Side-chain changes in a minibinder against a polyketide cyclase

The target was a polyketide cyclase from Micrococcales.

Target sequence: MSETRHVTTIIDRPAAEVYDFVRDPQNLPRWAAGLGGTDVQHEVEQWSMNTPMGRVLISFVPENPYGVLDHSVTLPTGESTLNPMRVISVDDQRSEVIFSLRRAAMSEDEFEADAEAVAEDLAELTEILEKH

Starting binder sequence: SEQAEVLKSLGKMGFRTMMRDFRKLSRKPGFSEEAFKIAEGYVEEFSKALMEKKVEEAEEILEKFKEFVRSQ

Predicted structure:
């Protein structure tokens, strides 16, 4: 039983292109179904969006040349979760996106469900990016 | 604390699960507006249970939500 799972997808696009797309919070509603967001707004130090659960806050790590896409999501409950995320180059035309999940206090079934939800989001991301 | 970690994990996983299923319902051909409002009700109840730190209640609501979506 692993405390961490890395959900990945290969995208037939250069890493820089994938990084720029994912890093832009305006694109999150297009692929991140697990956020459920609409009405993306820039705040002073972070971004926010409406979800059926309420308004959530999103904060990416500063822009960087290393493919680091770590971001925190703060729920209306006040609980904040870090999502470690990376894009790395496979070659000049392909990249790999890695989303890391921590099991923490989740049951095995809950962890599997979370991993499946993330895998579906990464599949949507891949489809969008590969369609230009 | 252990309960605080359970609440955090439940919030994260439950949020993702509910948001995904909610989007799937909203995109279904011929979706029911009544089913949509019922699903919204579950999301609201789940959020309230989490804010009140009622772990078992939040877990029960999430399970009822999943059963409801499956029946649609």
């Amino acid at each position: 039983m692993s405390e961490t799972r890395h959900v990945t997808t290969i995208i037939d696009r250069p890493a820089a292109e994938v990084y720029d797309f994912v890093r832009d919070p305006q694109n999150l509603p297009r692929w991140a179904a697990g956020l459920g967001g609409t009405d993306v707004q820039h705040e002073v130090e972070q971004w926010s969006m409406n979800t059926p659960m309420g308004r959530v806050l999103i904060s990416f790590v500063p822009e960087n040349p290393y493919g680091v896409l770590d971001h925190s999501v703060t729920l209306p409950t006040g609980e904040s979760t870090l999502n470690p995320m990376r894009v790395i180059s496979v070659d000049d035309q392909r990249s790999e996106v890695i989303f890391s999940l921590r099991r923490a206090a989740m049951s095995e079934d809950e962890f599997e469900a979370d991993a499946e939800a993330v895998a579906e989001d990464l599949a949507e991301l891949t489809e969008i990016l590969e369609k230009h | 604390s252990e309960q605080a970690e359970v609440l955090k994990s439940l919030g994260k996983m439950g949020f993702r699960t509910m948001m995904r299923d909610f989007r799937k319902l909203s995109r279904k051909p011929g979706f029911s507006e009544e089913a949509f409002k019922i699903a919204e009700g579950y999301v609201e109840e789940f959020s309230k249970a989490l804010m009140e730190k009622k772990v078992e209640e939040a877990e029960e609501i999430l399970e009822k939500f999943k059963e409801f979506v499956r029946s649609q």

All structures and all shifts in binding were computed predictions, not measurements.

The first candidate made the change R20A in the binder's first helix and ranked better than the starting design. Arg20 had lain against target Ala33, Gly34 and Ala117 and formed a salt bridge with Asp121. Alanine kept only the Ala117 contact, but its neighbours adjusted: binder Arg16 reached target Ala117, binder Thr17 met target Ala113, and binder Met19 traded target Leu35 for Ala33. The small side chain may have let the helix settle more snugly. This candidate became the template, the design on which further changes were made.

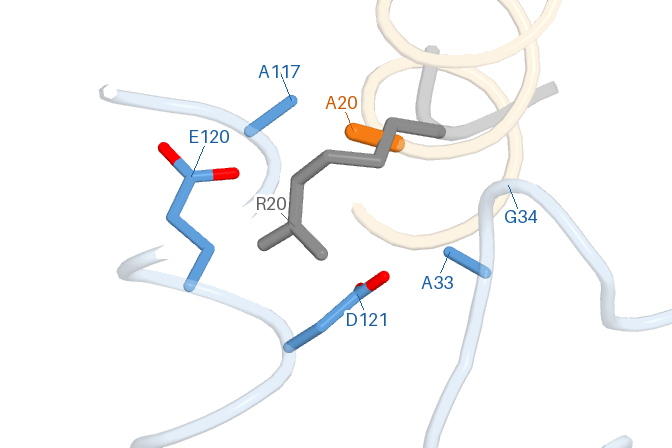
R20A beside target Ala33, Ala117 and Asp121, with the old side chain in gray, the new one in orange and target residues in blue. These views use one predicted model apiece and draw its polar contacts as dashes; the text follows the consensus of the predictions, so the two can differ.

With R23K, the next candidate scored about level with the template, which was kept. Binder Arg23 had touched target Ala33, hydrogen-bonded to the backbone of Trp31 and paired with Asp121. Lysine stayed on Ala33 and paired with target Glu124 instead, suggesting that either positive side chain could find an acidic partner here.

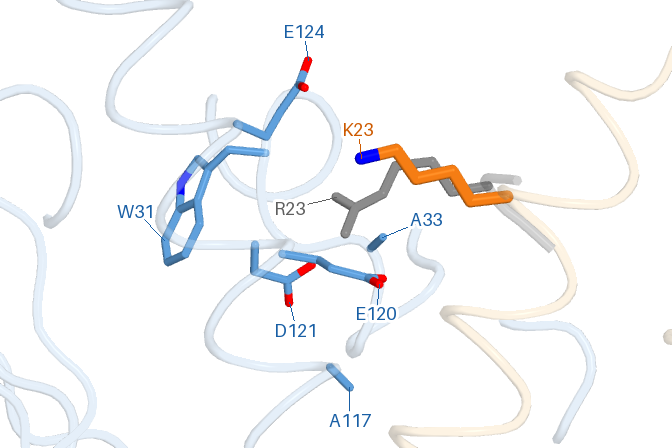
R23K with target Trp31, Ala33, Asp121 and Glu124.

L50G, in the second helix, ranked far worse and was dropped. Binder Leu50 had rested on target Thr77, and with glycine there the binder could not be placed reliably on the target. Glycine removes a nonpolar side chain and also tends to destabilize helices, so the damage may have extended to the binder's own fold.

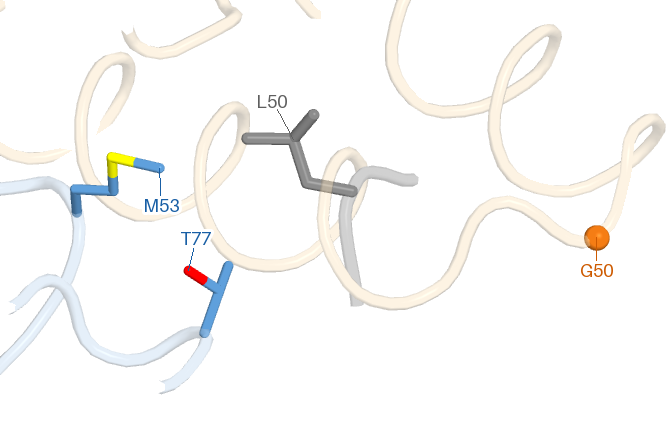
L50G laid onto the template's pose, near target Met53 and Thr77.

A candidate combining S9L, T17I, K24V and S47A was a much poorer predicted binder. Binder Ser9 had hydrogen-bonded to the backbone of target Ala105, whereas leucine found no lasting partner. Binder Val24 touched target Ala113 in place of lysine's salt bridge to Glu120. Binder Thr17 and Ser47 had sat against target Ala113 and Met53, respectively, and their replacements only grazed the surface. The whole binder shifted, and its Lys8 and Lys12 lost hydrogen bonds to the target backbone. Losing polar anchors may have allowed the slip, but no single change could be blamed, and none was kept.

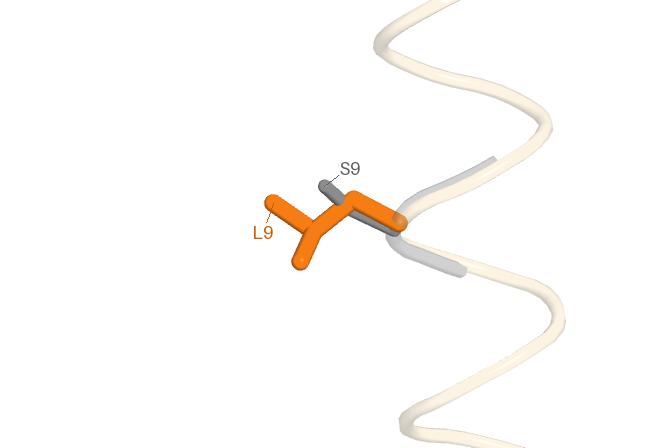
S9L, with the template binder laid onto the new pose and no target residue near enough to draw.

K8A, K12G, F15Y and F46A together scored far below the template and were discarded. No dependable binding pose emerged. In the template, binder Lys8 and Lys12 had hydrogen-bonded to the backbone of target Ser80 and Arg102, respectively, and binder Phe46 had touched target Met53. Binder Phe15 had occupied a largely nonpolar patch formed by target Gly34, Leu35, Thr51, Met53, Val56 and Leu75. A tyrosine hydroxyl could be costly to bury there, although trimming the other three side chains might equally explain the result.

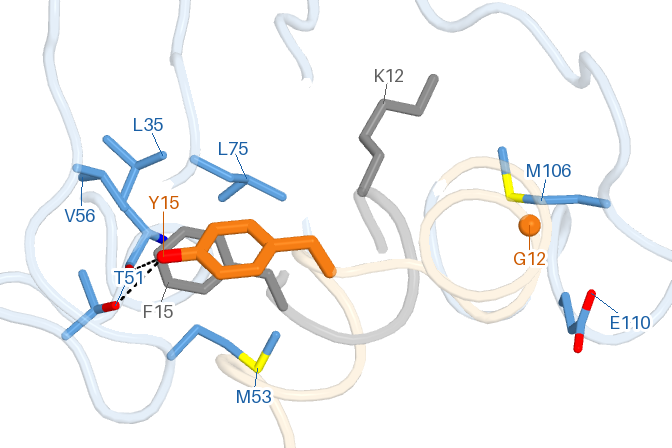
F15Y and K12G with target Leu35, Met53, Val56, Leu75 and Met106.

The set M13L, F15I, R16N and R23H also ranked far worse, leaving the template in place. Binder Met13 had lain against target Met106, Glu110 and Asp114, while binder Arg16 had stretched along target Phe99, Ala117 and Val118 and paired with Asp114. The candidate had no trustworthy pose. Shortening both arginines probably sacrificed their salt bridges, and isoleucine may have filled the space of binder Phe15 poorly, but these effects were not separated.

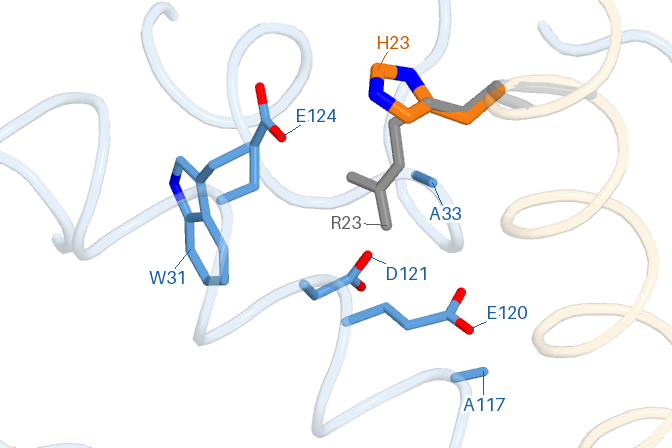
R23H laid onto the template's pose, with target Trp31, Ala33, Asp121 and Glu124.

Combining M13N, F15W, R27N and L50N was expected to reduce affinity sharply, and the set was not retained. Again the binder could not be positioned with confidence. Short, polar asparagines replaced two nonpolar contact residues, binder Met13 and Leu50, as well as binder Arg27, which had paired with target Glu124. Tryptophan may also have been too bulky for the site that held binder Phe15.

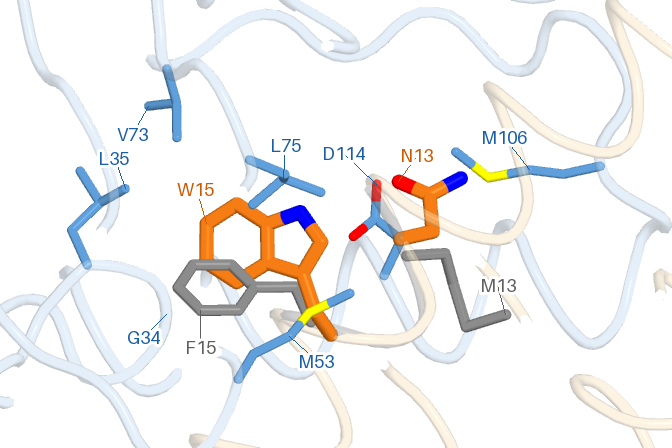
F15W and M13N laid onto the template's pose, among target Leu35, Met53, Leu75, Met106 and Asp114.

K12F, in the first helix, gave a better predicted binder. Lys12 had touched target Thr81, bonded to the backbone of Arg102 and formed a salt bridge with Asp114. Phenylalanine gave up the polar links and spread across the target's strand residues Val73, Leu75, Glu79, Ser80 and Thr81. Covering this partly nonpolar surface was probably worth more than interactions that required a charged group to shed water. The template now carried K12F and R20A.

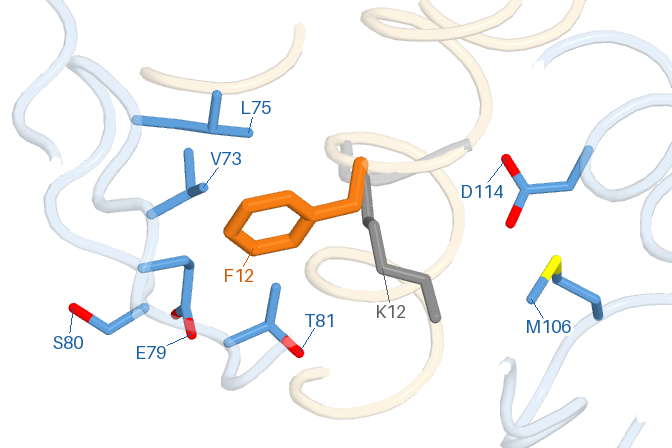
K12F with target Val73, Leu75, Glu79, Ser80, Thr81 and Asp114.

The candidate bearing L10N, F15H, F22Y and S47M scored far below this template and was set aside. It yielded no reliable complex. Binder Leu10 had only brushed target Glu110, but binder Phe15, Phe22 and Ser47 had all gathered around the target loop containing Pro52 and Met53, with the serine hydrogen-bonded to the Met53 backbone. More polar rings and the loss of the serine hydroxyl plausibly suited this region badly, though their individual shares remained unknown.

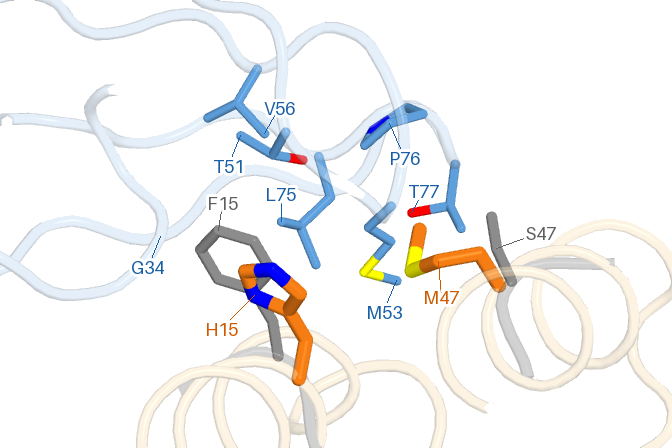
F15H and S47M laid onto the template's pose, near target Thr51, Met53, Val56, Leu75 and Thr77.

F46M, in the second helix, left predicted binding essentially unchanged and was not adopted. Methionine did not maintain the contact that binder Phe46 had made with target Met53, and binder Leu50 came away from target Thr77. Neither contact therefore seemed essential, which supported the idea that L50G had disturbed more than one point on the interface.

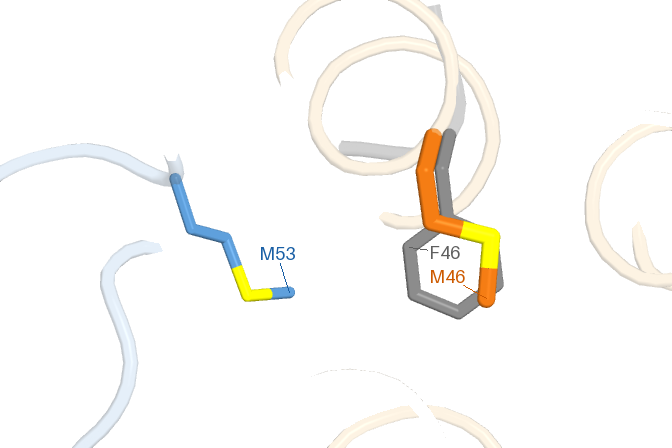
F46M beside target Met53.

Together, T17I, S26A, E44K and F46Y ranked far worse, so the template stood. The altered binder residues behaved much as before: Ile17 lay on target Ala113, Tyr46 on target Met53, Lys44 skimmed target Pro52, and Ala26 had no regular partner. Elsewhere, binder Arg16 lost its packing against target Asp114 and Ala117, and binder Leu50 left target Thr77. These modest differences did not explain so large a drop.

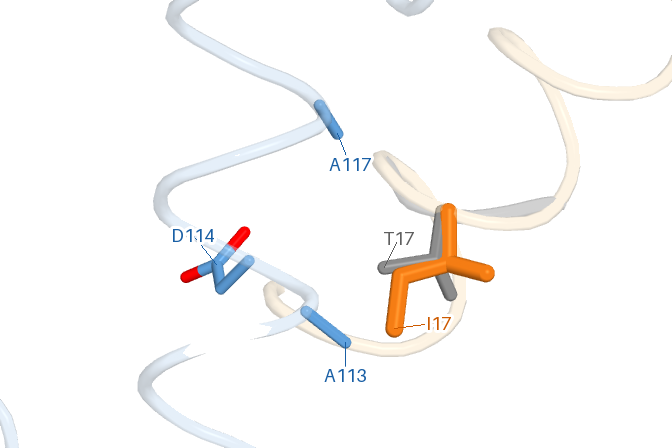
T17I with target Ala113, Asp114 and Ala117.

F22D, in the first helix, produced a poorer predicted binder and was rejected. The ring of binder Phe22 had rested on target Pro52, a commonly favorable pairing, whereas aspartate made no stable contact. Binder Glu40 came into contact with the proline, but apparently could not substitute for an aromatic face.

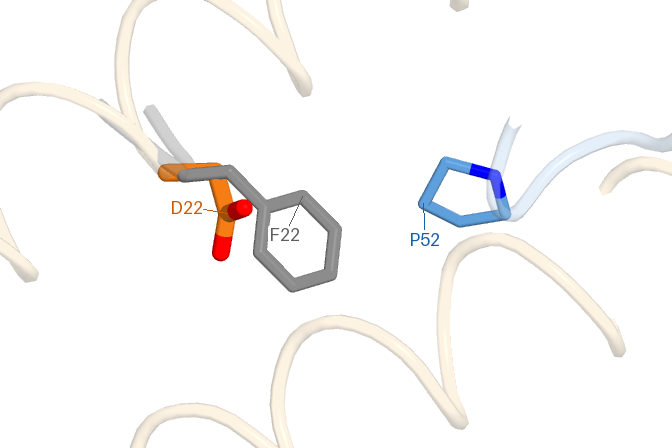
F22D beside target Pro52.

Tested alone, E44K ranked about the same as the template and was not carried forward. Both side chains at this second-helix position only skirted target Pro52, so charge seemed to matter little there. This change by itself was thus unlikely to account for the drop in the earlier combination that contained it.

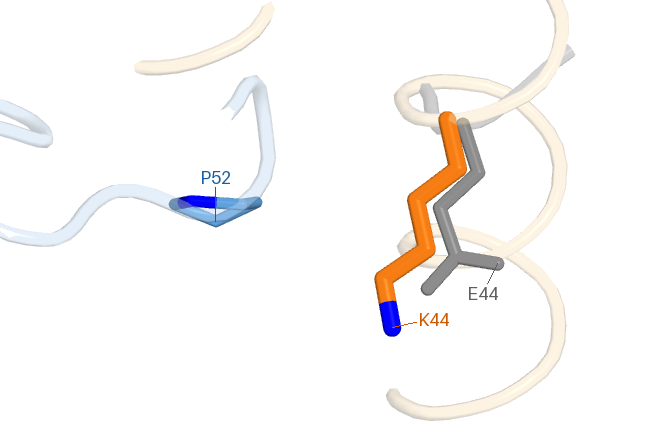
E44K beside target Pro52.

A20K scored below the template, which kept its alanine. Binder Lys20 retained the contact with target Ala117 and added a salt bridge to Glu120. However, binder Arg16, Thr17 and Arg23 lost their packing on target Ala117, Ala113 and Asp121, respectively. This partly reversed what had followed R20A, suggesting that in these surroundings a long side chain cost its neighbours more than a salt bridge repaid.

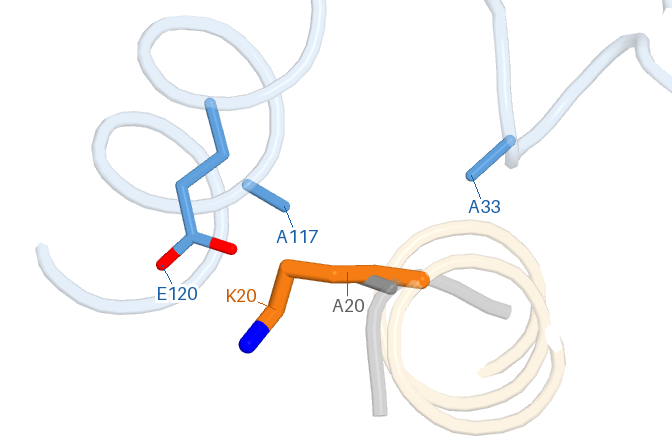
A20K with target Ala33, Ala117 and Glu120.

F12M was expected to leave affinity about where it was, and the template retained phenylalanine. Binder Met12 covered less of the target's strands, touching Val73 and Thr81, so a sizeable nonpolar side chain appeared sufficient without a ring. Binder Arg16 also lost its packing on target Asp114 and Ala117, a reason not to blame that same loss for the earlier declines.

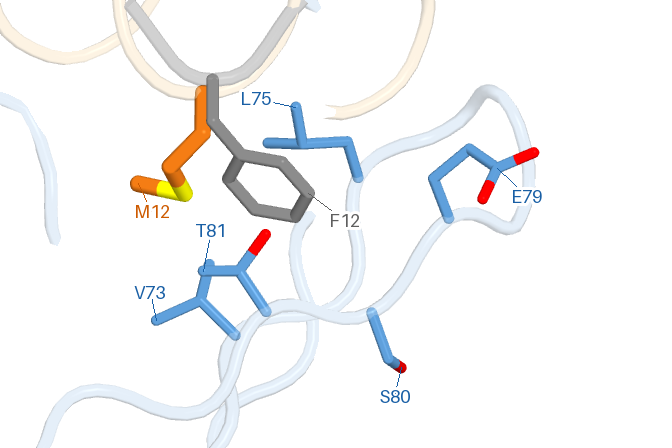
F12M with target Val73, Leu75 and Thr81.

A candidate with L10R, T17V, A20R and E59R ranked better and became the template. Where binder Leu10 had barely reached target Glu110, arginine formed a salt bridge with it and lay against Ala105 and Met106. In the third helix, binder Glu59 had placed a negative charge near that same glutamate, and arginine presumably relieved the repulsion while making little contact. Binder Val17 stayed on target Ala113. The restored binder Arg20 touched target Ala33 and now paired with Glu120 instead of Asp121. Better charge matching around target Glu110 was a plausible source of the gain, but no change was isolated. Since alanine had outranked both long side chains at position 20 in single changes, the arginine may have helped in its new setting or merely been carried along.

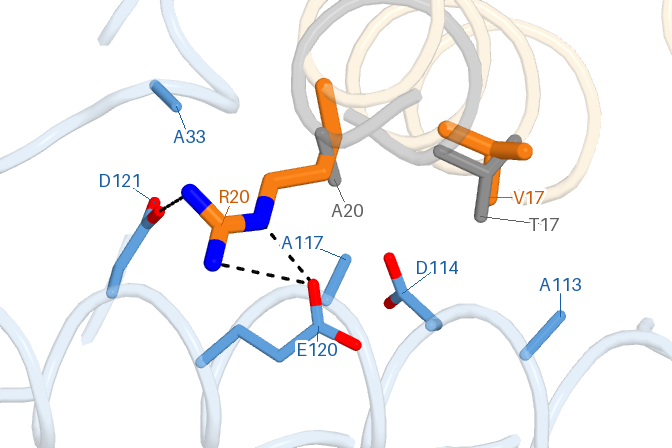
A20R and T17V with target Ala33, Ala113, Glu120 and Asp121.

That candidate was the best overall, ranking far better than the start and having a confidently predicted interface. With position 20 back to arginine, its net changes were L10R, K12F, T17V and E59R.

Final binder sequence: SEQAEVLKSRGFMGFRVMMRDFRKLSRKPGFSEEAFKIAEGYVEEFSKALMEKKVEEAREILEKFKEFVRSQ

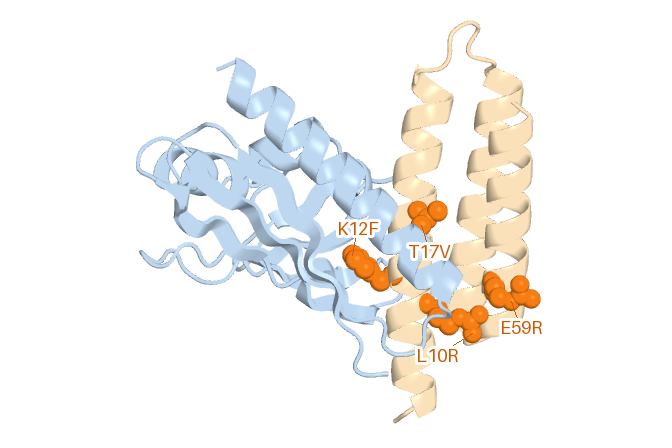
The whole final complex, with the target in pale blue, the binder in pale orange and side chains that differ from the start as orange spheres.

Overall, the predictions favored a binder whose first helix carried most of the interface. On its nonpolar side, they favored phenylalanine or methionine at position 12 against the target's strands, and phenylalanine over aspartate at 22 against target Pro52. Every template kept binder Phe15 among target Leu35, Met53, Val56 and Leu75, along with binder Met13, Arg16 and Met19. All candidates altering 13, 15 or 16 ranked far worse, though always with other changes present, and position 19 was never varied.

Facing the target's acidic residues, the best-ranked design placed arginines at 10, 16 and 20, opposite Glu110, Asp114 and Glu120, and had no negative charge at 59. Binder position 23 accepted arginine or lysine, 44 accepted either charge, and 46 tolerated methionine. The predictions argued against glycine at 50, against replacing several central contact residues at once, and against adding a salt bridge at the expense of neighbouring packing.